Client: The target is an HTH araC/xylS-type domain-containing protein from an Opitutae bacterium.

Target sequence: MVGIIGTVRPYGDGELKWERDDEIGRAVSFIRKNFRKELAIADLIKVSRLNHRKLHRGFVELFGVAPMQFITRTRIEAACDDLLTTSKKLSDIAKENGFYDQSSFTQHFRRQMGITPLKYRKQKGFNYLNYFI

Starting minibinder: MASLRLLIRFAINGLRKRVKNTNPEAYRRVEELAERFKKKGGTEEDRVEIFDKLIDLYEELKAQ

The predicted pose of the binder on its target:
């Protein structure tokens, strides 16, 4: 089997971005670009050219989480930035980060962060780097 | 576009689990990248390099 190794653009013009053309790399790139939109596992299967089982195994092996958990955590981290750096309503933050509504967002946020989005904003966050690693 | 900081944290944690008790050399490489991320993970250039090396390591492990 011949793998395709990812490409890093040259330094010097500020256009560095991560891009890979391997099975998992295509799925990750797709998530990075599209996590704010509606995403289904079928979309990842299509772009990665993996079946569901191989996609799931790759994400668990590489990231330690299932693909939908990866997407949800990505959305929550982006929402954390919005909570701390804007005064947007919680309902707007939820929809802009790909959650169906504020209720769904709050449930996922609390499950992942241990506190509500409103409390997170009021406390000006906490050190989530220690929380995830 | 989603931050590489999150993706790097996920990959470090996942690779740690995979290699900690089974591949000492790979474990040292993961820990080296984790330390670089803590110390140098502040620019996008650094994050791109670290993440690329983590994926390369995963692909190497898969080929074994």
């Amino acid at each position: 089997m011949v793998g395709i190794i990812g490409t890093v653009r040259p330094y010097g013009d500020g256009e560095l971005k991560w891009e890979r053309d391997d099975e998992i790399g295509r799925a990750v790139s797709f998530i990075r670009k599209n996590f704010r939109k509606e995403l289904a596992i079928a979309d990842l299967i299509k772009v990665s050219r993996l079946n569901h089982r191989k996609l799931h195994r790759g994400f668990v092996e590489l990231f330690g989480v299932a693909p939908m958990q990866f997407i949800t955590r990505t959305r929550i981290e982006a929402a954390c930035d919005d909570l701390l750096t804007t005064s947007k309503k919680l309902s707007d933050i939820a929809k802009e980060n790909g959650f169906y509504d504020q209720s769904s967002f709050t449930q996922h946020f609390r499950r992942q962060m241990g506190i509500t989005p409103l409390k997170y904003r009021k406390q000006k966050g906490f050190n989530y780097l220690n929380y995830f690693i | 576009m989603a931050s590489l900081r999150l993706l790097i944290r996920f990959a470090i944690n996942g690779l740690r689990k995979r290699v900690k008790n089974t591949n000492p050399e790979a474990y040292r490489r993961v820990e080296e990248l984790a330390e670089r991320f803590k110390k140098k993970g502040g620019t996008e250039e650094d994050r791109v390099e670290i993440f690329d090396k983590l994926i390369d390591l995963y692909e190497e492990l898969k080929a074994q």

Consultant: All structures and effects of substitutions discussed here are computed predictions, not measurements.

Client: Do Phe10→Ala and Asp56→Glu make this minibinder a weaker binder?

Consultant: Yes, predicted binding is weaker. Phe10, in the binder's first helix, rests against target Phe63, Phe70 and Arg73, while Asp56, in its third helix, forms a salt bridge with target Arg20. The variant has no reliable placement. Removing the ring probably costs hydrophobic contact, but either substitution could be responsible.

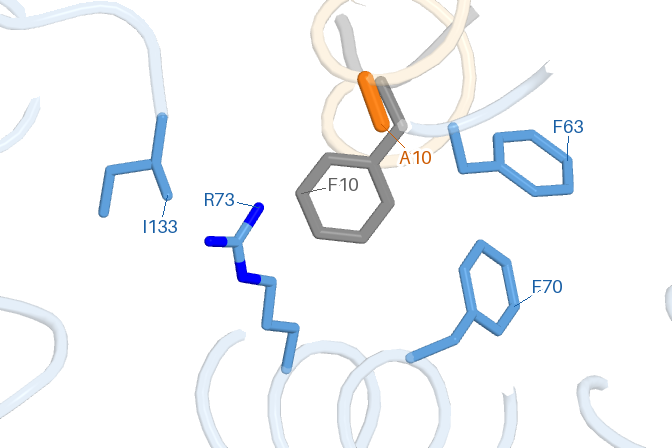
Phe10→Ala near target Phe63, Phe70 and Arg73, with the old side chain gray, the new one orange and target residues blue. Here and below, any dashes link polar atoms that lie close in one sampled model; only those that persist from model to model count as bonds in the text.

Client: Describe the predicted consequence of Leu7→Arg with Phe10→Tyr.

Consultant: Decline, and a large one. Binder Leu7 normally lies against target Val28, Arg32 and Phe70. Arginine would bring positive charge beside Arg32, and tyrosine a hydroxyl into a largely oily patch. Both seem unfavorable, though the new contacts are uncertain.

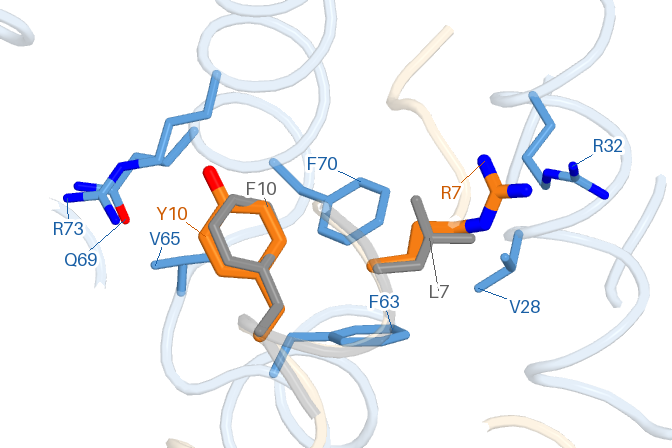
Leu7→Arg and Phe10→Tyr, overlaid on the earlier pose, near target Val28, Arg32, Phe63 and Phe70.

Client: Suppose Glu44→Leu and Asp52→Tyr were present. Would this be a poorer binder?

Consultant: Yes, a far poorer one in the prediction, with no dependable pose. In the third helix, Glu44 only grazes target Arg32, but Asp52 hydrogen-bonds to target Trp18 and pairs with Arg20. Tyrosine cannot supply that negative charge, making it the likelier cause.

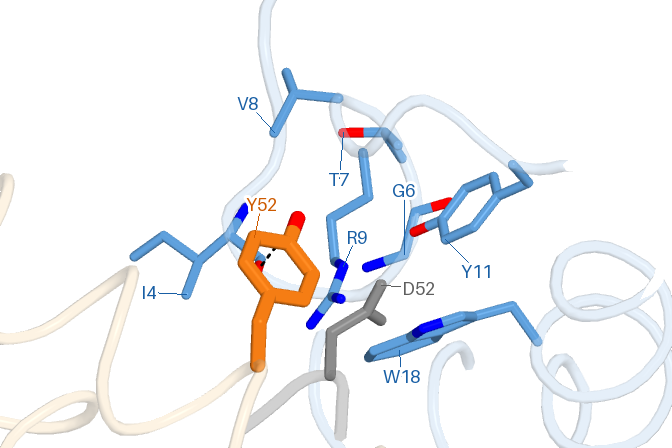
Asp52→Tyr near target Val8, Arg9 and Trp18.

Client: If you tried Phe10→Met and Arg18→Leu, what would you anticipate?

Consultant: A large improvement in predicted binding. Met10 keeps contact with target Phe63 and Phe70, perhaps fitting more easily than a rigid ring. Further along the first helix, Leu18 trades a salt bridge with target Glu61 for packing against it. Binder Leu6 also gains target Arg73, and binder Val48 gains Trp18. Neither substitution can be credited alone, and both enter the working design.

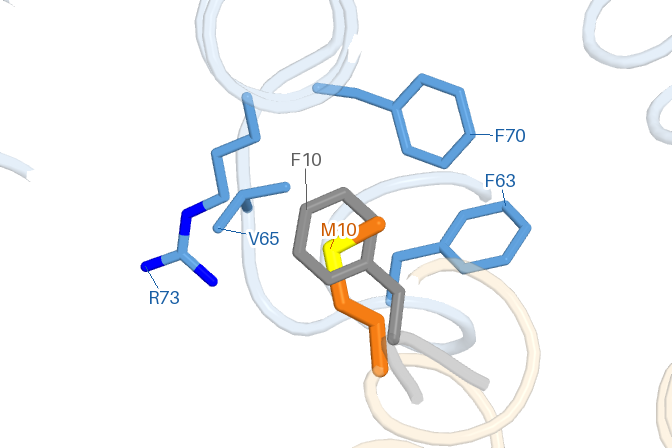
Phe10→Met among target Phe63, Val65, Phe70 and Arg73.

Client: Do Met1→Ile and Asp52→Ile weaken the working design?

Consultant: Yes, modelled binding is much weaker, and the binder's position becomes unclear. Met1, at the binder's tip, ordinarily touches target Arg32 and Lys33. Asp52 holds target Trp18 and Arg20 through hydrogen bonds and a salt bridge, which an isoleucine side chain cannot make.

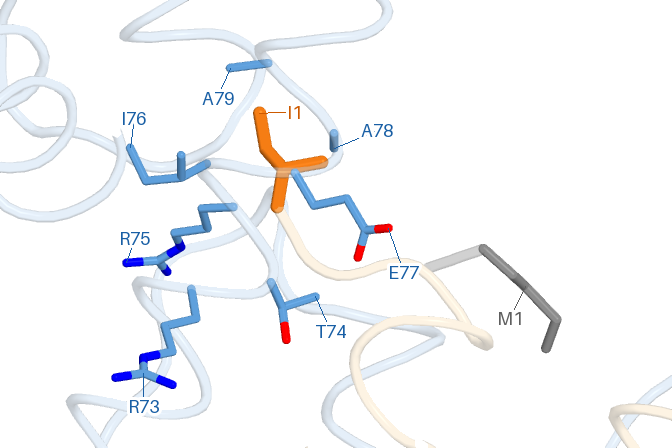
Met1→Ile, overlaid on the earlier pose, near target Thr74, Glu77 and Ala78.

Client: What is predicted for Leu6→Arg with Ala11→Leu?

Consultant: Decline, a steep one. In the first helix, Arg6 gains a salt bridge with target Glu77 but loses Arg73, and Leu11 reaches target Leu62 as well as Phe63. The binder shifts, and its first two residues lose contacts with target Arg32 and Lys33. Extra bulk at position 11 may push it out of place.

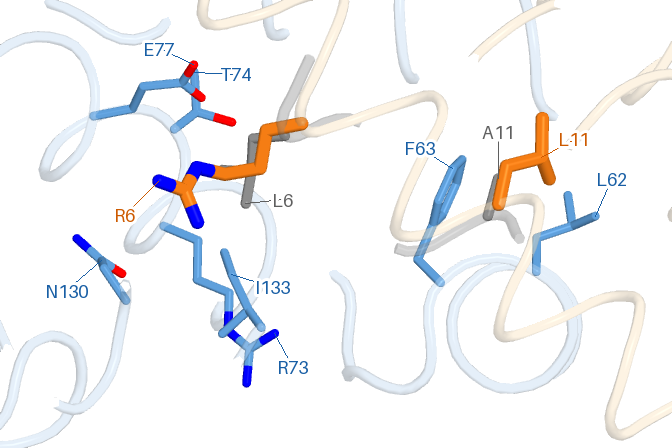
Leu6→Arg and Ala11→Leu near target Leu62, Phe63, Arg73 and Glu77.

Client: Suppose the design carried Met10→Ile and Glu59→Phe. Would it bind more poorly?

Consultant: Yes, far more poorly by prediction, without a trustworthy pose. Branched isoleucine may fit target Phe63 and Phe70 less well than methionine. Replacing Glu59, in the third helix, removes a like charge near target Asp22 and Glu23, but puts an oily ring in polar surroundings.

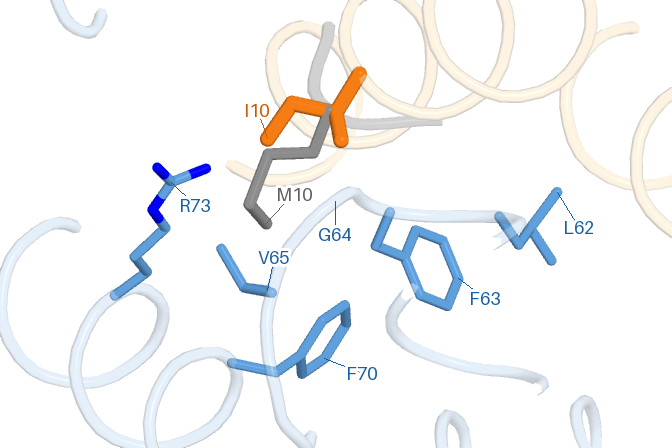
Met10→Ile near target Phe63, Val65 and Phe70.

Client: What would you expect from Met1→Glu with Asp52→Met?

Consultant: A sharp decline in computed binding, with no settled arrangement. Glutamate at the binder's tip looks compatible with target Arg32 and Lys33, so I suspect the loss of Asp52's polar bonds to target Trp18 and Arg20.

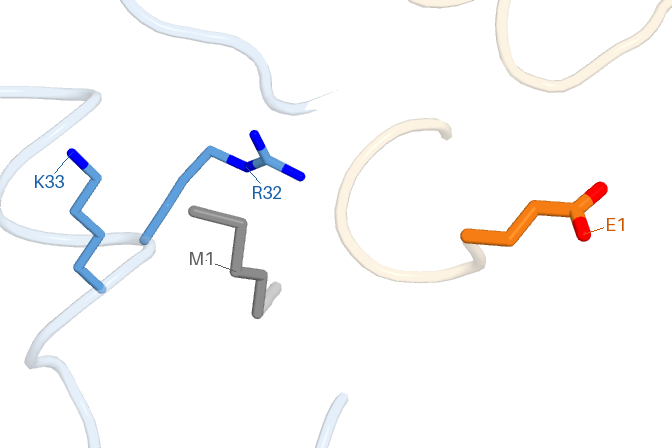
Met1→Glu, overlaid on the earlier pose, beside target Arg32 and Lys33.

Client: Do Leu4→Gln and Lys38→Phe make it a weaker binder?

Consultant: Yes, it is predicted to be much weaker. Leu4, in the first helix, leans on target Arg32, whereas glutamine only brushes Arg32 and Trp18. The binder's tip also loses contacts with target Arg32 and Lys33. Position 38, in the second helix, has no consistent target contact either way, so losing leucine's packing is the more direct explanation.

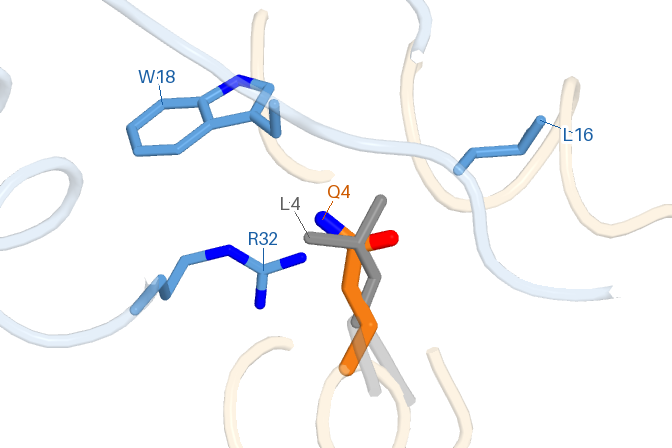
Leu4→Gln near target Leu16, Trp18 and Arg32.

Client: Give me a verdict on Leu6→Phe with Gly42→Ser.

Consultant: Improvement, as modelled. Phe6 keeps leucine's contacts with target Arg73 and Glu77 and adds Thr74, while binder Met10 gains target Val65. The broader ring plausibly covers this helix surface better. Ser42 sits in a loop without lasting target contact, though it could contribute indirectly. Both join the working design.

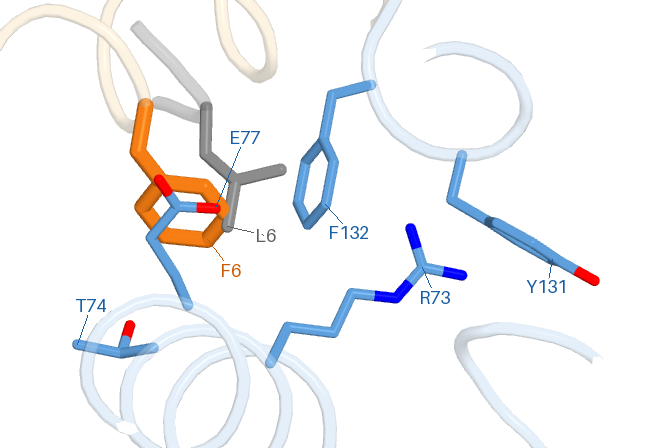
Leu6→Phe against target Arg73, Thr74 and Glu77.

Client: Suppose Asp52→Pro and Ile55→Glu were present. Would binding suffer?

Consultant: Yes, severely in the prediction, and no convincing pose emerges. Proline removes the carboxylate that engages target Trp18 and Arg20, and may distort the third helix. Binder Ile55 packs against those same residues, so glutamate there would also sacrifice nonpolar contact.

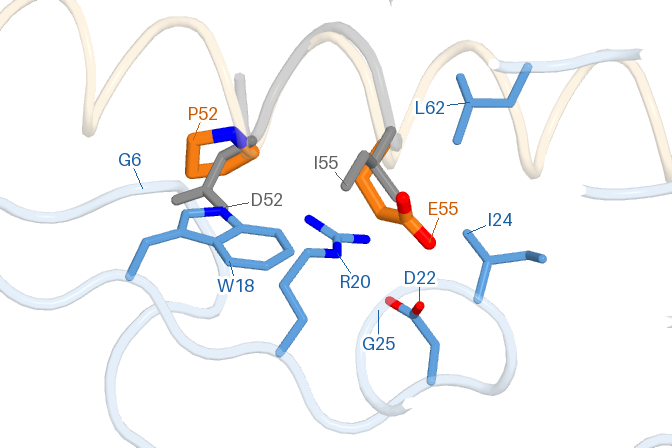
Asp52→Pro and Ile55→Glu, overlaid on the earlier pose, near target Trp18, Arg20 and Asp22.

Client: If you tried Arg36→Leu and Val48→Ile, what would you anticipate?

Consultant: Essentially no change in predicted binding. Val48, in the third helix, skims target Trp18, while isoleucine packs against Leu16, Lys17 and Trp18. However, binder Met10 loses target Val65, and position 36 makes no steady contact. The added packing brings no evident net gain, so neither substitution is kept.

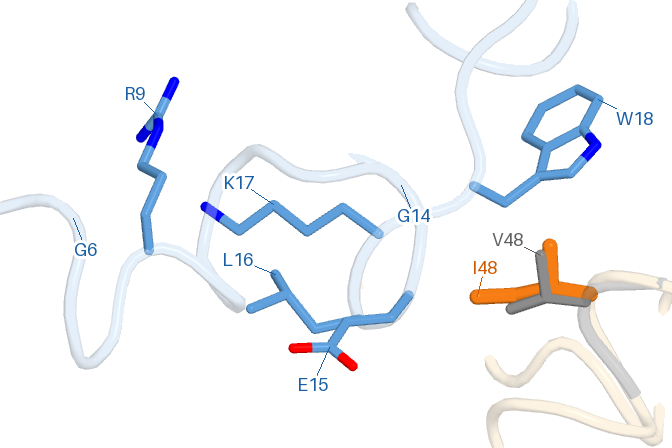
Val48→Ile beside target Leu16, Lys17 and Trp18.

Client: Do Lys17→Gln and Ile55→Val weaken binding?

Consultant: No, computed binding is about the same. Valine preserves isoleucine's contacts with target Trp18 and Arg20, suggesting that a smaller hydrophobic group suffices. Binder position 17 has no regular partner on the target in either form. The working design stays as it is.

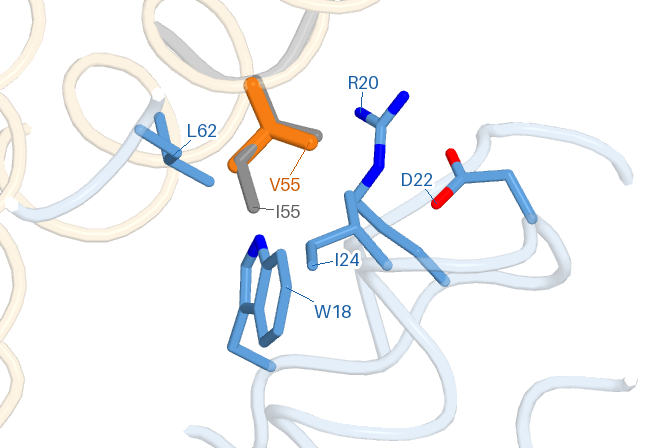
Ile55→Val near target Trp18 and Arg20.

Client: Sum up Asp56→Glu with Tyr58→Phe.

Consultant: Decline, according to the prediction. Glu56 loses the salt bridge to target Arg20, and binder Asp52 loses its backbone hydrogen bond with that residue. Phe58, also in the third helix, keeps touching target Glu61 and Leu62 and adds Ile24 and Gly58, but lacks the hydroxyl that bonds to Glu61. More packing apparently fails to repay the lost polar bonds.

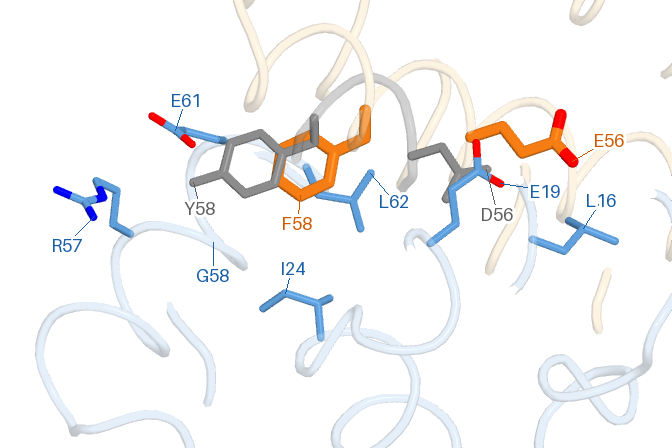
Asp56→Glu and Tyr58→Phe with target Ile24, Gly58, Glu61 and Leu62.

Client: With Phe51→Gly and Tyr58→Ile, would this become a poorer binder?

Consultant: Yes, a much poorer one is predicted, and its placement is uncertain. Binder Phe51 nestles against target Trp18, Val28 and Phe63. Glycine removes that ring and may loosen the third helix, while isoleucine cannot reproduce Tyr58's hydrogen bond to target Glu61.

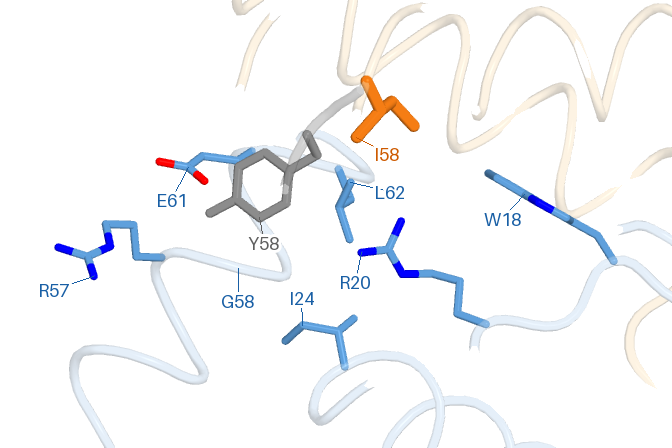
Tyr58→Ile near target Ile24, Glu61 and Leu62.

Client: What outcome would you anticipate for Glu45→Arg and Tyr58→Val?

Consultant: A large decline in modelled binding. Val58 still touches target Leu62 but no longer reaches Glu61. Binder Leu4, Leu15 and Lys62 also lose their respective contacts with target Arg32, Leu62 and Glu23. Position 45 has no stable contact before or after, which points toward the missing tyrosine without proving it.

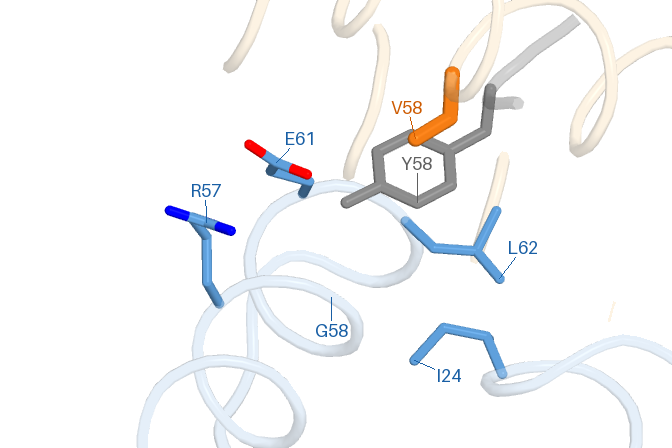
Tyr58→Val beside target Gly58, Glu61 and Leu62.

Client: Do Ala2→Met and Asp56→Thr make the binder weaker?

Consultant: Yes, weaker in the prediction. Ala2, in the opening loop, makes backbone hydrogen bonds with target Arg32 and touches Phe35. Methionine packs against target Arg32 and Thr74 without those bonds, perhaps because its bulk redirects the loop. Thr56 hydrogen-bonds to target Arg20 but gives up the salt bridge.

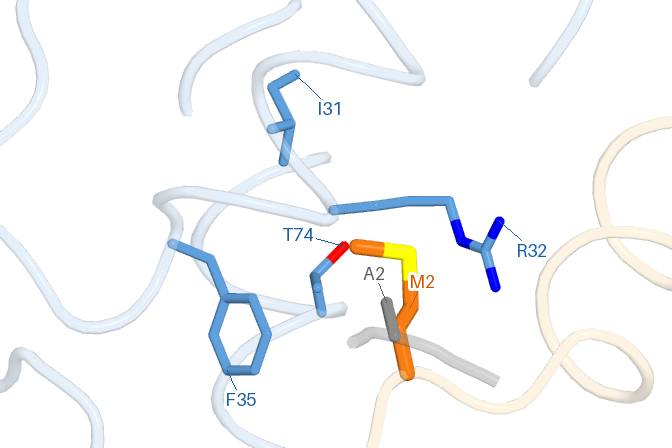
Ala2→Met near target Arg32, Phe35 and Thr74.

Client: Which word describes Leu18→Ile with Asp56→Glu?

Consultant: Decline, predicted to be large. Ile18 touches target Glu61 as leucine does, but Glu56 hardly meets target Arg20, and binder Met10 loses target Val65. Aspartate's shorter reach seems to suit the salt bridge, although these contacts do not fully explain the size of the drop.

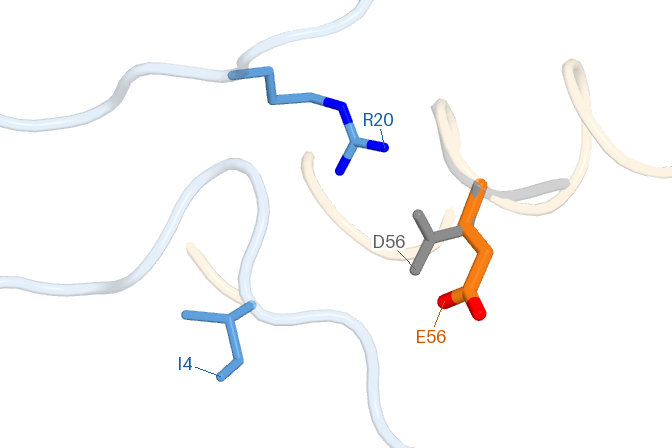
Asp56→Glu near target Ile4 and Arg20.

Client: Suppose Met1→Leu and Ala2→Gly were present. Would it be a poorer binder?

Consultant: Yes, a poorer one, as computed. The binder shifts, its first residue moves from target Arg32 to Asp81, and Gly2 loses alanine's hold on target Arg32 and Phe35. Glycine may leave the loop too flexible to maintain its backbone bonds.

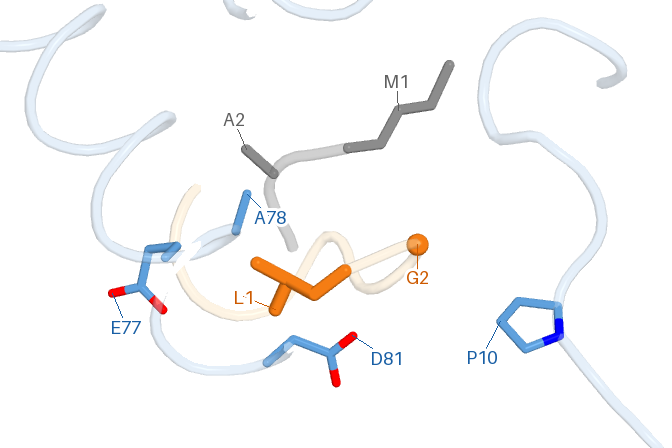
Met1→Leu and Ala2→Gly, with the old binder overlaid on the new pose, near target Glu77, Ala78 and Asp81.

Client: Which design comes out best overall?

Consultant: The working design with Leu6→Phe, Phe10→Met, Arg18→Leu and Gly42→Ser. It is predicted to bind far better than the starting one, with a confidently modelled interface.

Its sequence: MASLRFLIRMAINGLRKLVKNTNPEAYRRVEELAERFKKKGSTEEDRVEIFDKLIDLYEELKAQ

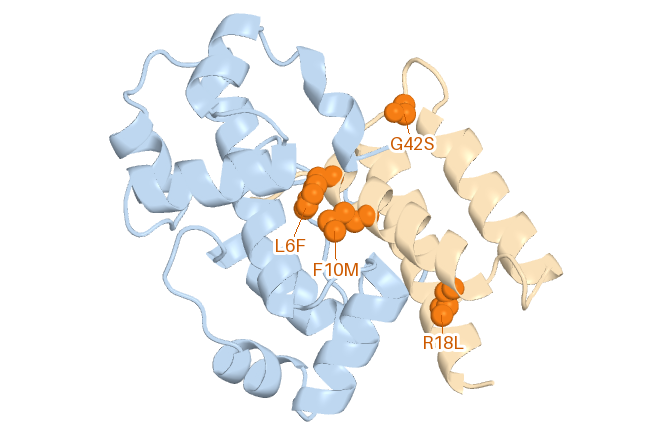
The whole final complex, with the target pale blue, the binder pale orange and side chains that differ from the start as orange spheres.

Client: So what does this target want from a binder?

Consultant: The substitutions come in pairs, so preferences at single positions are inferences. On the binder's first helix, the predictions favor hydrophobic side chains of the appropriate shape: phenylalanine at 6 against target Arg73, Thr74 and Glu77, flexible methionine at 10 against target Phe63, Val65 and Phe70, leucines at 4, 7 and 18, and small alanine at 11. Just before that helix, they favor alanine at 2, with its backbone bonded to target Arg32.

On the third helix, they favor aspartates at 52 and 56 around target Arg20, an aromatic ring at 51, isoleucine or valine at 55, and tyrosine at 58 to hydrogen-bond with target Glu61. They argue against replacing either aspartate, even with glutamate at 56, putting polar groups at 4, 7 or 55, shrinking the rings at 51 and 58, or pulling the opening loop away from target Arg32.